The target is a DUF1905 domain-containing protein.

Target sequence: MIITFEAELWSWTARRADSWTFVSLPTDVSEEIRELPGPPRRGFGSLRVRVTVGDSTWATSIFPDKERSCYVLPVKRSIREAEAIEAGDVTTVRLELLD

Starting antibody Fv, with its heavy chain (HC) and light chain (LC) each numbered sequentially: VH: EVQLVESGGGLVQPGGSLRLSCAASGFSLVMSEMNWVRQAPGKGLEWVGEIGIIFDGGTTHYAESVKGRFTISRDDSKNSLYLQMNSLKTEDTAVYYCARLKPSDFDNSPSGYYEAPWGQGTTVTVSS VL: DIVMTQTPLSLSVTPGQPASISCKSSQSLVDVFGDAWLNWVLQKPGQSPQRLIYEASNRASGVPDRFSGSGSGTDFTLKISRVEAEDVGVYYCMQTEYRPTFGQGTKLEIK

Modelled complex:
């Protein structure tokens, strides 16, 4: 299953001032993924995915976020630097779920 | 430097309670699936339980042998993990480790996953 | 729960000789990307466990190249090409594809 969407990068900051950058999958896409008959979810409901942003392609996981009722995708610093993107930017995300 | 330090072990009577602490440095606990693992004297490693990352609401899972008696929690402001042990039995006598058993997809490392660290352990003795 | 079975449970090895430890899982540990979530952990006498091998075959930082891991699916092997005195301890396989579980451990001793 291959999904393409636009998403805004956003920051999450821990109380210790550590921060992480994510995109949220659209709610309708998240529900479609949640209903897929497929491989068992990992212990906390995460899924392995292959992601493409700009010229970067990498393997990572998407995680269910109960407060946002969607999956979230971490966007590591090395990717953000390679693609010259930061929190607040909108980017096109191509996401491949392997079943 | 990534480090985990357990504390709070001691001698306790059967039926008693004890709270273990695990202080983390060099990474944020809230973005790591964290685990407690124990080792009874002369025995192998036994998984005790886990706590998920912040986004799943702090979901916990436990080994059947401790379910209902042990509770895992964390304090983000102290970057610390806790194991509350109630209704202790002599079979709970062990060295208790906190551990990050999986690398995190959330680490800001240029190469991806961090090494999964283990703490030094804290000893719990349940004896009359 | 995933059962992890190690063989042998005890090894006595002459220094400089090879050693091999088998780990079998009750279910495949390979994800959809082909990554095997099998780890090898060493606990030296009086120490905490330390990671040797992750993802079946990758050495952790600082682990000598005489240690190698192999296998896929349900069958995995840790090899030490030439055992040294510092290699004594108990070796555990551990899976993290599911709720973590450990093998029974293999005690390595020097003859």

None of these binders has been made or tested; every structure and binding effect is a prediction.

## Variant 1

LC V32L lengthens a CDR-L1 valine that rests against target Leu98 (residues without a chain label are always the target's). Is this variant predicted to bind better than the starting design, worse, or the same?

About the same. The leucine keeps Leu98 and reaches Asp99, but the extra contact apparently adds little. The starting design stays.

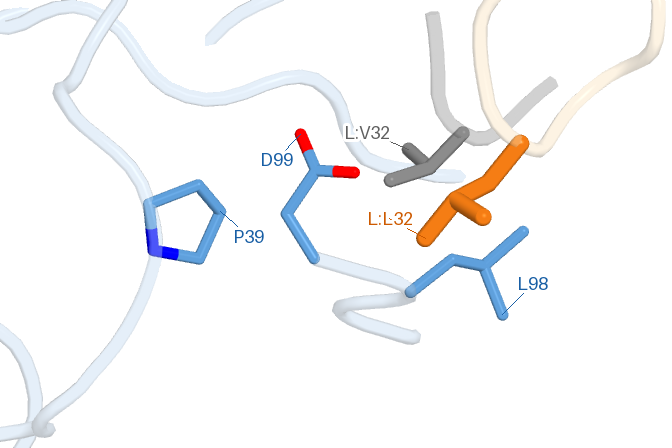
LC V32L beside Pro39, Leu98 and Asp99, with the old side chain gray, the new one orange and target residues blue. These views use one predicted model apiece and draw its polar contacts as dashes; a bond that most other predictions lack is treated as absent in the text.

## Variant 2

HC N108D puts a charge on a CDR-H3 residue that hydrogen-bonds to the Ser19 backbone. LC F33L removes a ring lying against Arg48, Val49, Arg50 and Leu98. Does the pair compromise binding?

It doesn't; predicted binding strengthens, and both replacements are carried forward. HC Asp108 only grazes Arg77, while LC Leu33 trades Arg50 for Ala59. HC Asp105 gains a salt bridge to Arg48, which may outweigh a lost backbone hydrogen bond to Trp20 and some lost packing on Phe44. Neither replacement can be credited alone.

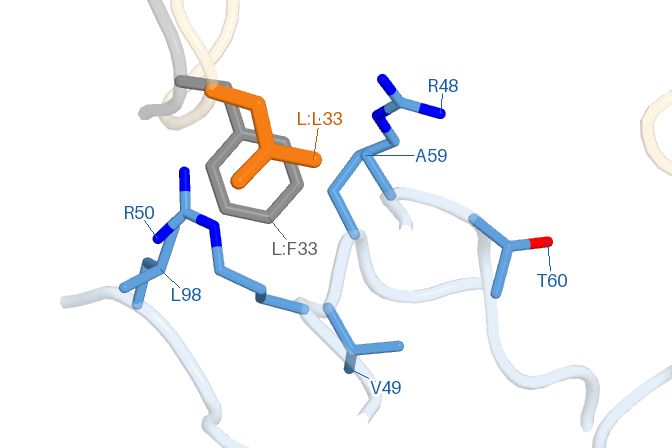
LC F33L among target Arg48, Val49, Arg50, Ala59 and Leu98.

## Variant 3

HC F106L shrinks a CDR-H3 residue set among Trp20, Phe22, Phe63 and Pro74. Does it weaken the interaction?

No, the modelled interaction tightens, making this the best design so far. The leucine still packs against Phe22, Phe63 and Pro74, and the backbone hydrogen bond to Trp20 returns. Next door, HC Asp105 settles against Thr60 and Ser61 and bonds to the Ser61 backbone. A smaller hydrophobic side chain probably lets the loop seat better.

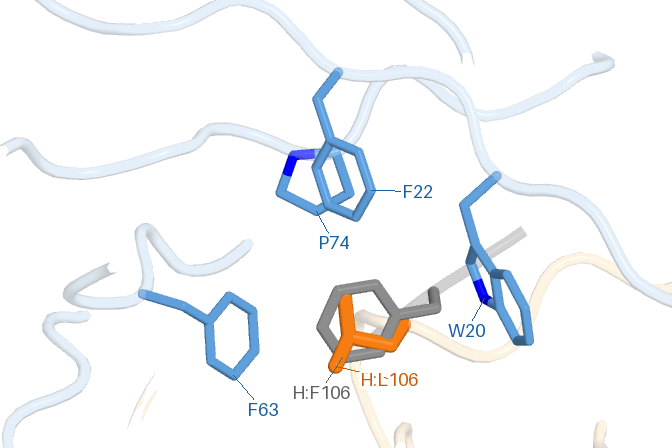
HC F106L among target Trp20, Phe22, Phe63 and Pro74.

## Variant 4

HC E33F alters a CDR-H1 contact with Phe44. In CDR-H2, HC I54L alters a contact with Trp12, and HC D56Y replaces a residue whose backbone bonds to Lys66. Would you expect them to improve, impair or maintain binding?

They likely impair it greatly, and are dropped. The first two keep their partners, but HC Tyr56 meets Pro64 and loses the Lys66 bond. LC Leu33 and LC Asp35 also let go of Arg48, suggesting that the added bulk shifts the binder.

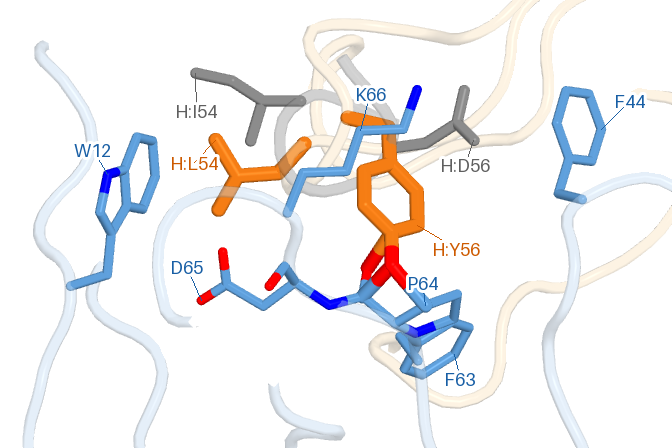
HC D56Y and HC I54L near target Trp12, Phe44, Pro64 and Lys66.

## Variant 5

Suppose HC I51Y, HC I53M and HC T59V enter CDR-H2, where the old residues respectively graze Phe44, touch Phe63 and lean on Phe44. What happens to binding?

It is predicted to weaken sharply, so none is kept. Each new side chain keeps its partner, yet HC Phe55 and HC Asp56 both lose backbone hydrogen bonds to Lys66. Repacking around the loop may pull its backbone out of position.

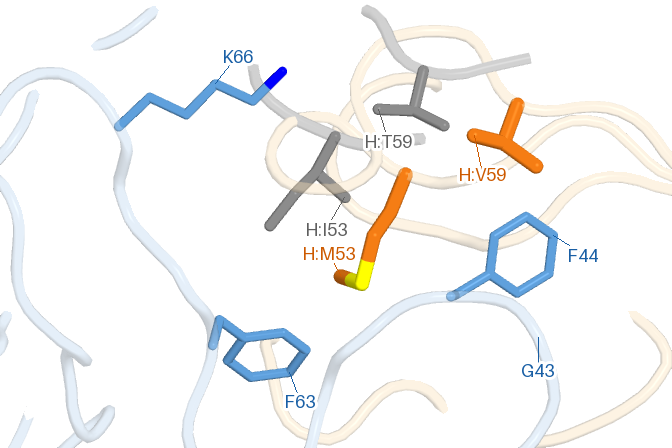
HC T59V and HC I53M near target Gly43, Phe44, Phe63 and Lys66.

## Variant 6

HC F55L removes a CDR-H2 ring surrounded by Trp10, Trp12, Phe22, Asp65 and Val72. HC L106F and LC L33F restore the original rings, beside Phe63 and Arg48 respectively. Is this better than the best design so far, worse, or the same?

Far worse, by prediction, and it is discarded. HC Leu55 loses both tryptophans and Val72, and HC Phe106 again lacks the Trp20 backbone bond. An underfilled pocket probably adds to the cost of undoing earlier changes.

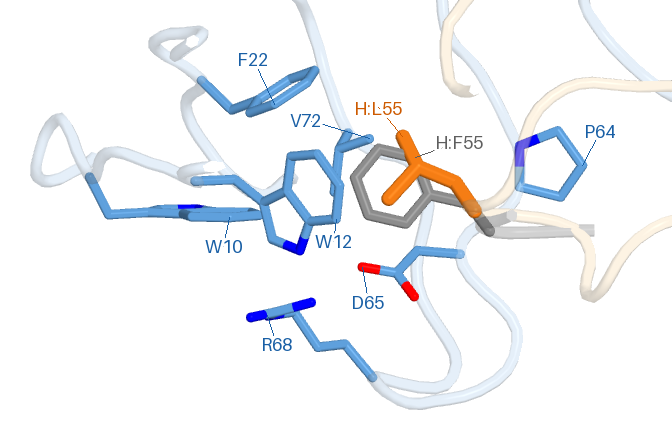
HC F55L among target Trp10, Trp12, Phe22, Asp65 and Val72.

## Variant 7

HC M31F enlarges a CDR-H1 residue touching Trp12, Trp20 and Phe22, and HC F55L again removes the ring beside Trp10. HC D105Y replaces the aspartate that bonds to Arg48 and Ser61. Is binding compromised?

Yes, predicted binding suffers badly, and the variant is dropped. The binder cannot be placed reliably, so its new contacts are unknown. Disturbing two hydrophobic contacts and a polar anchor together may be too much.

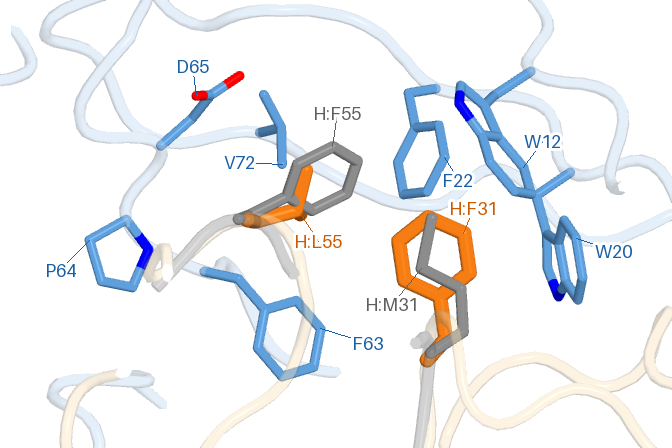
HC F55L and HC M31F with target Trp12, Trp20, Phe22 and Val72.

## Variant 8

HC F55V shortens the same pocket residue, HC D105E lengthens the acid between Arg48 and Ser61, and LC V32I enlarges a valine now touching Leu98 and Asp99. Does this weaken the interaction?

Yes, the computed interaction is much weaker, and nothing is kept. HC Val55 touches only Asp65. HC Glu105 retains the salt bridge but leaves Thr60, Ser61 and Phe63, and LC Ile32 loses Asp99. The emptied pocket probably hurts, and charge alone does not appear to reproduce the aspartate's fit.

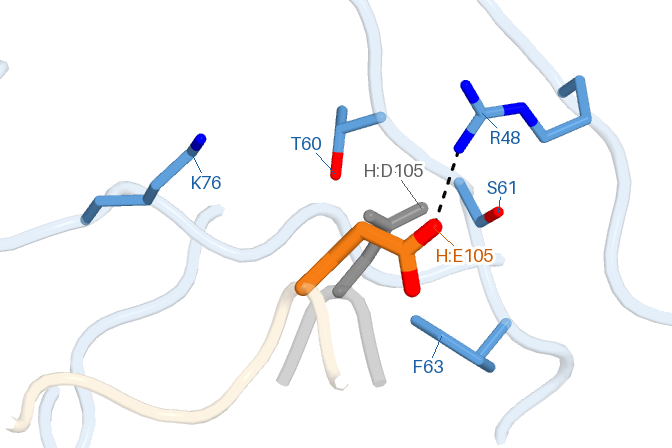
HC D105E beside target Arg48, Thr60, Ser61 and Phe63.

## Variant 9

HC S28Y replaces a CDR-H1 serine that bonds to Asp18 and touches Trp20. HC D105S removes an acid paired with Arg48, and LC L33R replaces a leucine against Arg48, Ala59 and Leu98. Is binding likely to improve, decline or hold?

It likely declines steeply, so the variant is set aside. HC Tyr28 adds packing, but HC Ser105 keeps only Phe63. LC Arg33 bonds to the Thr60 backbone while bringing positive charge near Arg48. Exchanging attraction for repulsion there is a plausible cause.

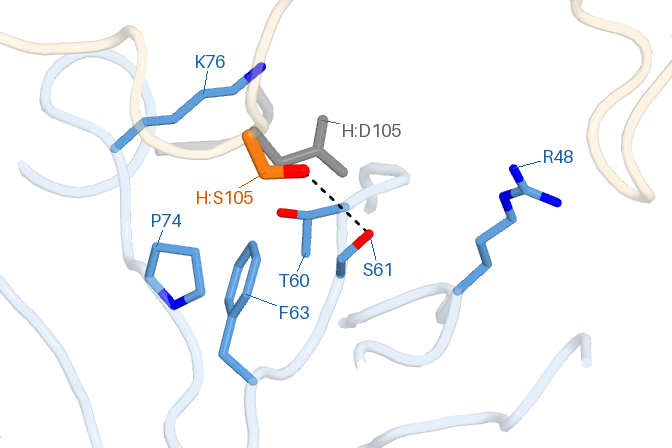
HC D105S beside target Arg48, Thr60, Ser61 and Phe63.

## Variant 10

Suppose HC D105V removes that same acid, HC L106R puts a charge where leucine meets Phe22, Phe63 and Pro74, and LC E97D shortens a CDR-L3 glutamate just brushing Arg42. What becomes of binding?

It probably weakens a great deal, and none is retained. LC Asp97 gains a salt bridge to Arg42, but HC Val105 loses the bonds to Arg48 and Ser61, and HC Arg106 merely skims Trp20. Both CDR-H3 positions now seem chemically mismatched to their surroundings.

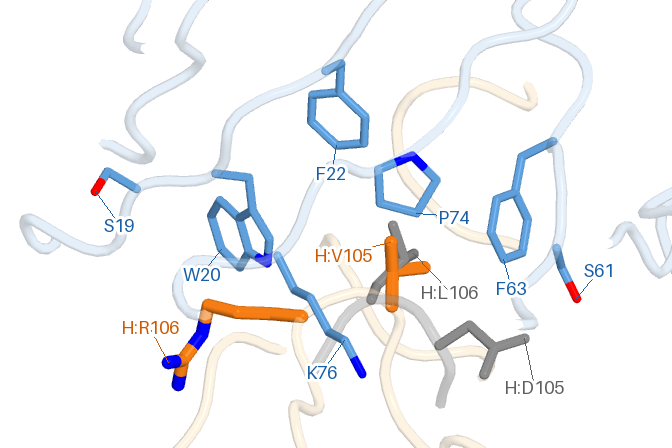
HC D105V and HC L106R near target Trp20, Phe22, Ser61, Phe63 and Pro74.

## Variant 11

HC S28T adds a methyl group to the serine by Asp18 and Trp20. HC I54K and HC T59K put lysines in place of residues touching Trp12 and Phe44 respectively. Is the result better, worse or the same?

Better, as predicted, and all three join the best design so far. HC Thr28 keeps its partners and adds Trp12 and Ala14. Both lysines preserve the old packing, presumably through their hydrocarbon stems, although HC Asp56 loses its Lys66 bond. The threonine's packing may help, but this variant cannot separate the contributions.

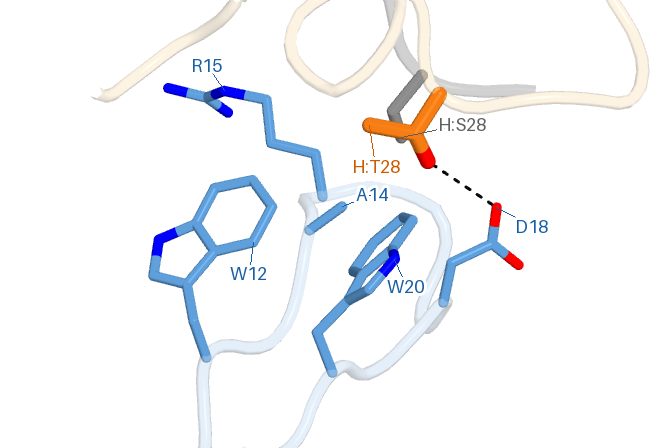
HC S28T among target Trp12, Ala14, Asp18 and Trp20.

## Variant 12

HC I51F puts a ring in place of an isoleucine that scarcely reaches Phe44. Does it compromise binding?

No, predicted binding is intact, though no better, so the isoleucine stays. The phenylalanine also hardly touches Phe44, and a few contacts shift elsewhere. This position seems too peripheral for a larger side chain to add much.

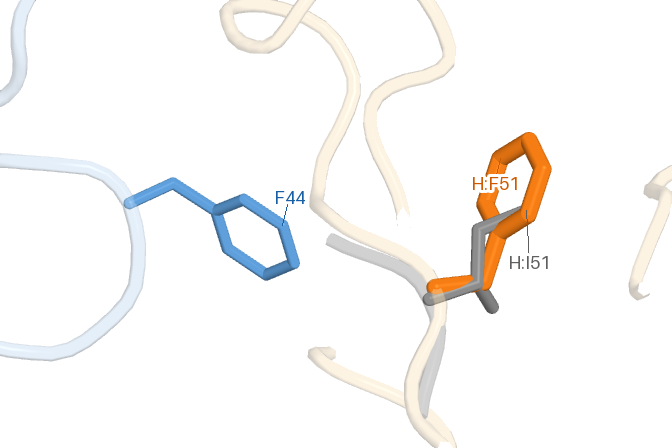
HC I51F near target Phe44.

## Variant 13

HC M31K replaces the methionine against Trp12, Trp20 and Phe22. HC D108Q neutralizes an aspartate that by now forms a salt bridge with Arg77, and LC Y98V removes a CDR-L3 ring resting on Arg42. Does the interaction weaken?

Yes, it is predicted to weaken severely, and the variant is dropped. No dependable bound structure emerges to explain why. Burying a lysine's charge among aromatic rings could be costly, as could losing either arginine contact.

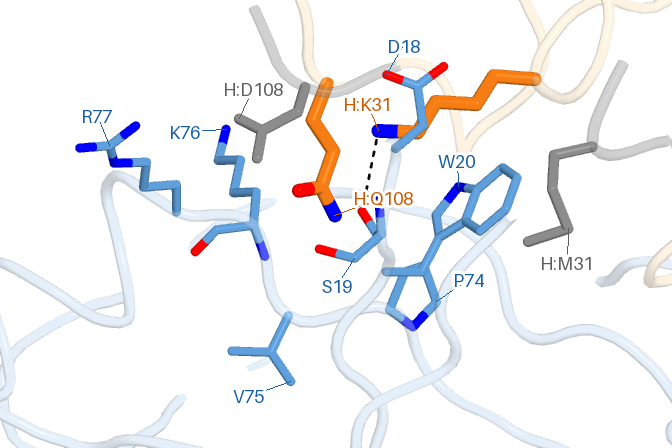
HC D108Q and HC M31K with target Asp18, Ser19, Trp20 and Arg77.

## Variant 14

HC F55K alone replaces the ring now packed against Trp10, Phe22, Asp65 and Val72. Would you estimate that it improves, impairs or maintains binding?

It likely impairs binding heavily, so the phenylalanine stays. The modelled complex is too uncertain to show new contacts. Although Asp65 is nearby, a flexible, charged chain probably cannot substitute for a ring in this mostly hydrophobic pocket.

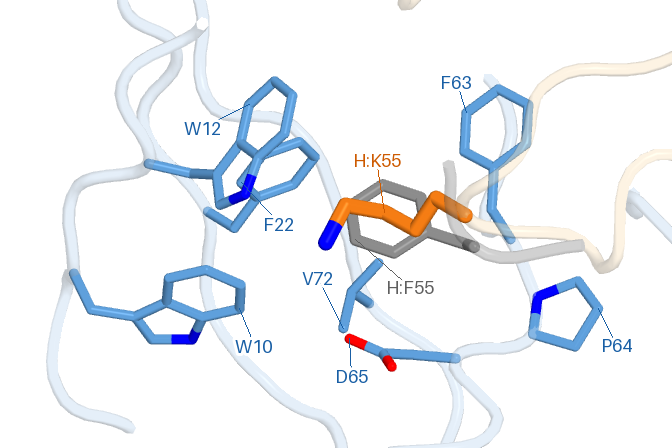
HC F55K with target Trp10, Trp12, Phe22, Asp65 and Val72.

## Variant 15

Suppose HC K54I returns the lysine lying against Trp12 to its original isoleucine. What happens to binding?

It probably weakens, and the lysine is kept. The isoleucine still touches Trp12, and HC Phe55 even regains that tryptophan, so the contacts do not explain the loss. Lysine's charge may interact favorably with the indole ring. Whatever the cause, this single reversal suggests that HC Lys54 contributes to the gain in variant 11.

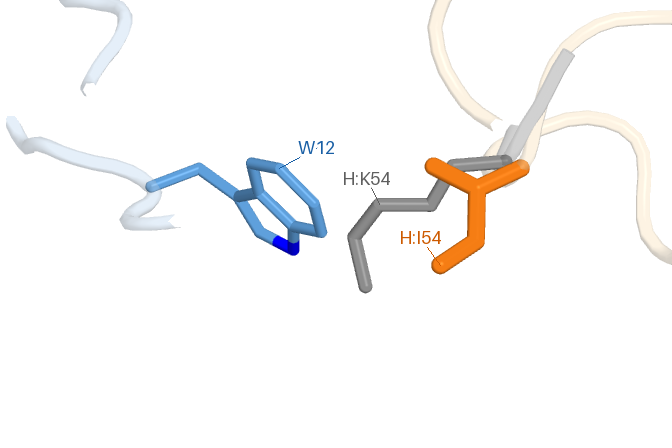
HC K54I beside target Trp12.

## Variant 16

HC E33W puts a large ring in place of the glutamate touching Phe44, and HC L106F enlarges the leucine among Trp20, Phe22, Phe63 and Pro74. Is this better than the best design so far, worse, or the same?

Predicted binding is far worse, and neither is kept. HC Trp33 adds Phe63, but HC Phe106 once more lacks the Trp20 backbone bond, and LC Val32 and LC Leu33 leave Arg48. The two rings may crowd the interface.

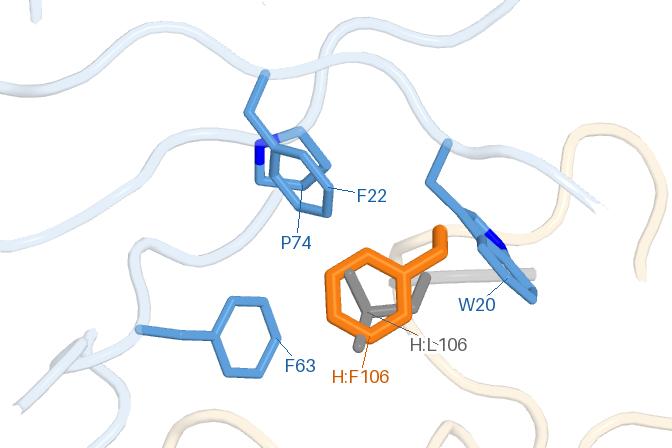
HC L106F among target Trp20, Phe22, Phe63 and Pro74.

## Variant 17

HC E33R reverses the charge beside Phe44, and HC D108N turns the aspartate paired with Arg77 back into asparagine. Do they compromise binding?

Yes, the predicted loss is large, and both are dropped. HC Arg33 keeps Phe44 and bonds to Ser46. HC Asn108 leaves Arg77 for Ser19 and Trp20, while CDR-H1 contacts rearrange. The lost salt bridge may matter, as may added positive charge facing an arginine-rich surface.

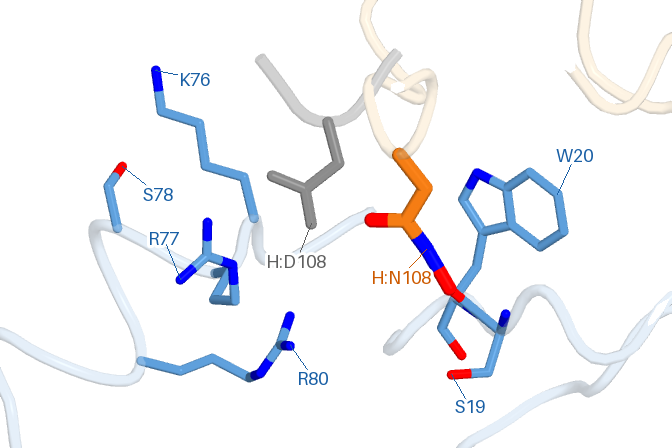
HC D108N near target Ser19, Trp20, Lys76 and Arg77.

## Variant 18

LC D31W swaps a CDR-L1 aspartate, salt-bridged to Arg48, for tryptophan. Does it weaken the interaction?

Yes, the modelled interaction is far weaker, so the aspartate stays. The tryptophan lies against Arg42 and Arg48, but the original salt bridge is gone, along with those from LC Asp35 to Arg48 and LC Glu97 to Arg42. Aromatic packing apparently cannot repay the loss of this charged network.

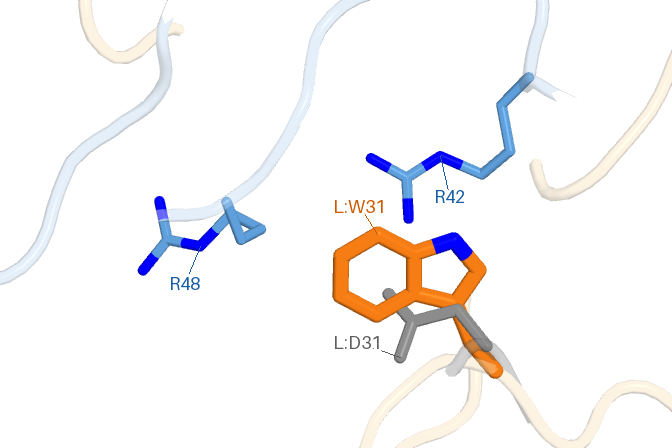
LC D31W beside target Arg42 and Arg48, with the old binder laid onto the new pose.

## The best design and what the target favors

The best design overall is variant 11, predicted to bind far better than the start, with a confidently modelled interface. It carries HC S28T, HC I54K, HC T59K, HC F106L, HC N108D and LC F33L.

Final sequence: VH: EVQLVESGGGLVQPGGSLRLSCAASGFTLVMSEMNWVRQAPGKGLEWVGEIGIKFDGGKTHYAESVKGRFTISRDDSKNSLYLQMNSLKTEDTAVYYCARLKPSDLDDSPSGYYEAPWGQGTTVTVSS VL: DIVMTQTPLSLSVTPGQPASISCKSSQSLVDVLGDAWLNWVLQKPGQSPQRLIYEASNRASGVPDRFSGSGSGTDFTLKISRVEAEDVGVYYCMQTEYRPTFGQGTKLEIK

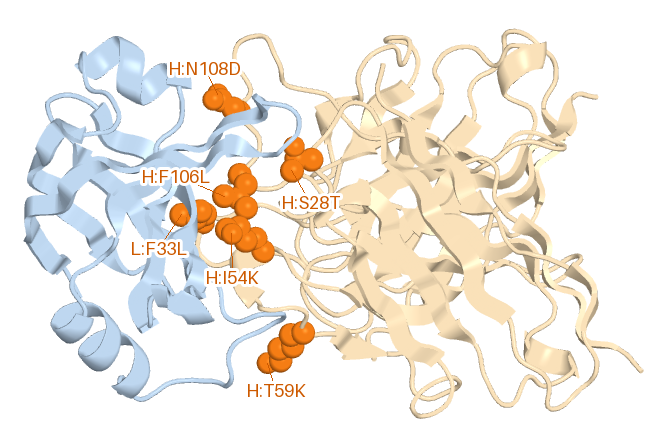
The whole final complex, with the target pale blue, the binder pale orange and side chains that differ from the start as orange spheres.

The predictions favor hydrophobic side chains sized to the target's aromatic surface: a phenylalanine at HC 55 against Trp10, Phe22 and Val72, but a leucine at HC 106 against Phe22, Phe63 and Pro74. Around Trp12 they prefer lysine to isoleucine at HC 54. HC Thr28 and HC Met31 complete that patch, though neither is varied alone.

They also favor acids facing the target's arginines: LC Asp31, LC Asp35 and HC Asp105 at Arg48, LC Glu97 at Arg42, and HC Asp108 at Arg77. The evidence is most direct for LC Asp31. HC Asp105 also bonds to Ser61, and every variant replacing it fares far worse, always alongside other changes.

The changes to avoid are shrinking or charging HC Phe55, restoring the ring at HC 106, and stripping acids from around Arg48. Large residues at HC 33 are suspect too, although they appear only in combinations. Modest extra hydrophobic bulk at LC 32 or HC 51 is tolerated but brings no predicted gain.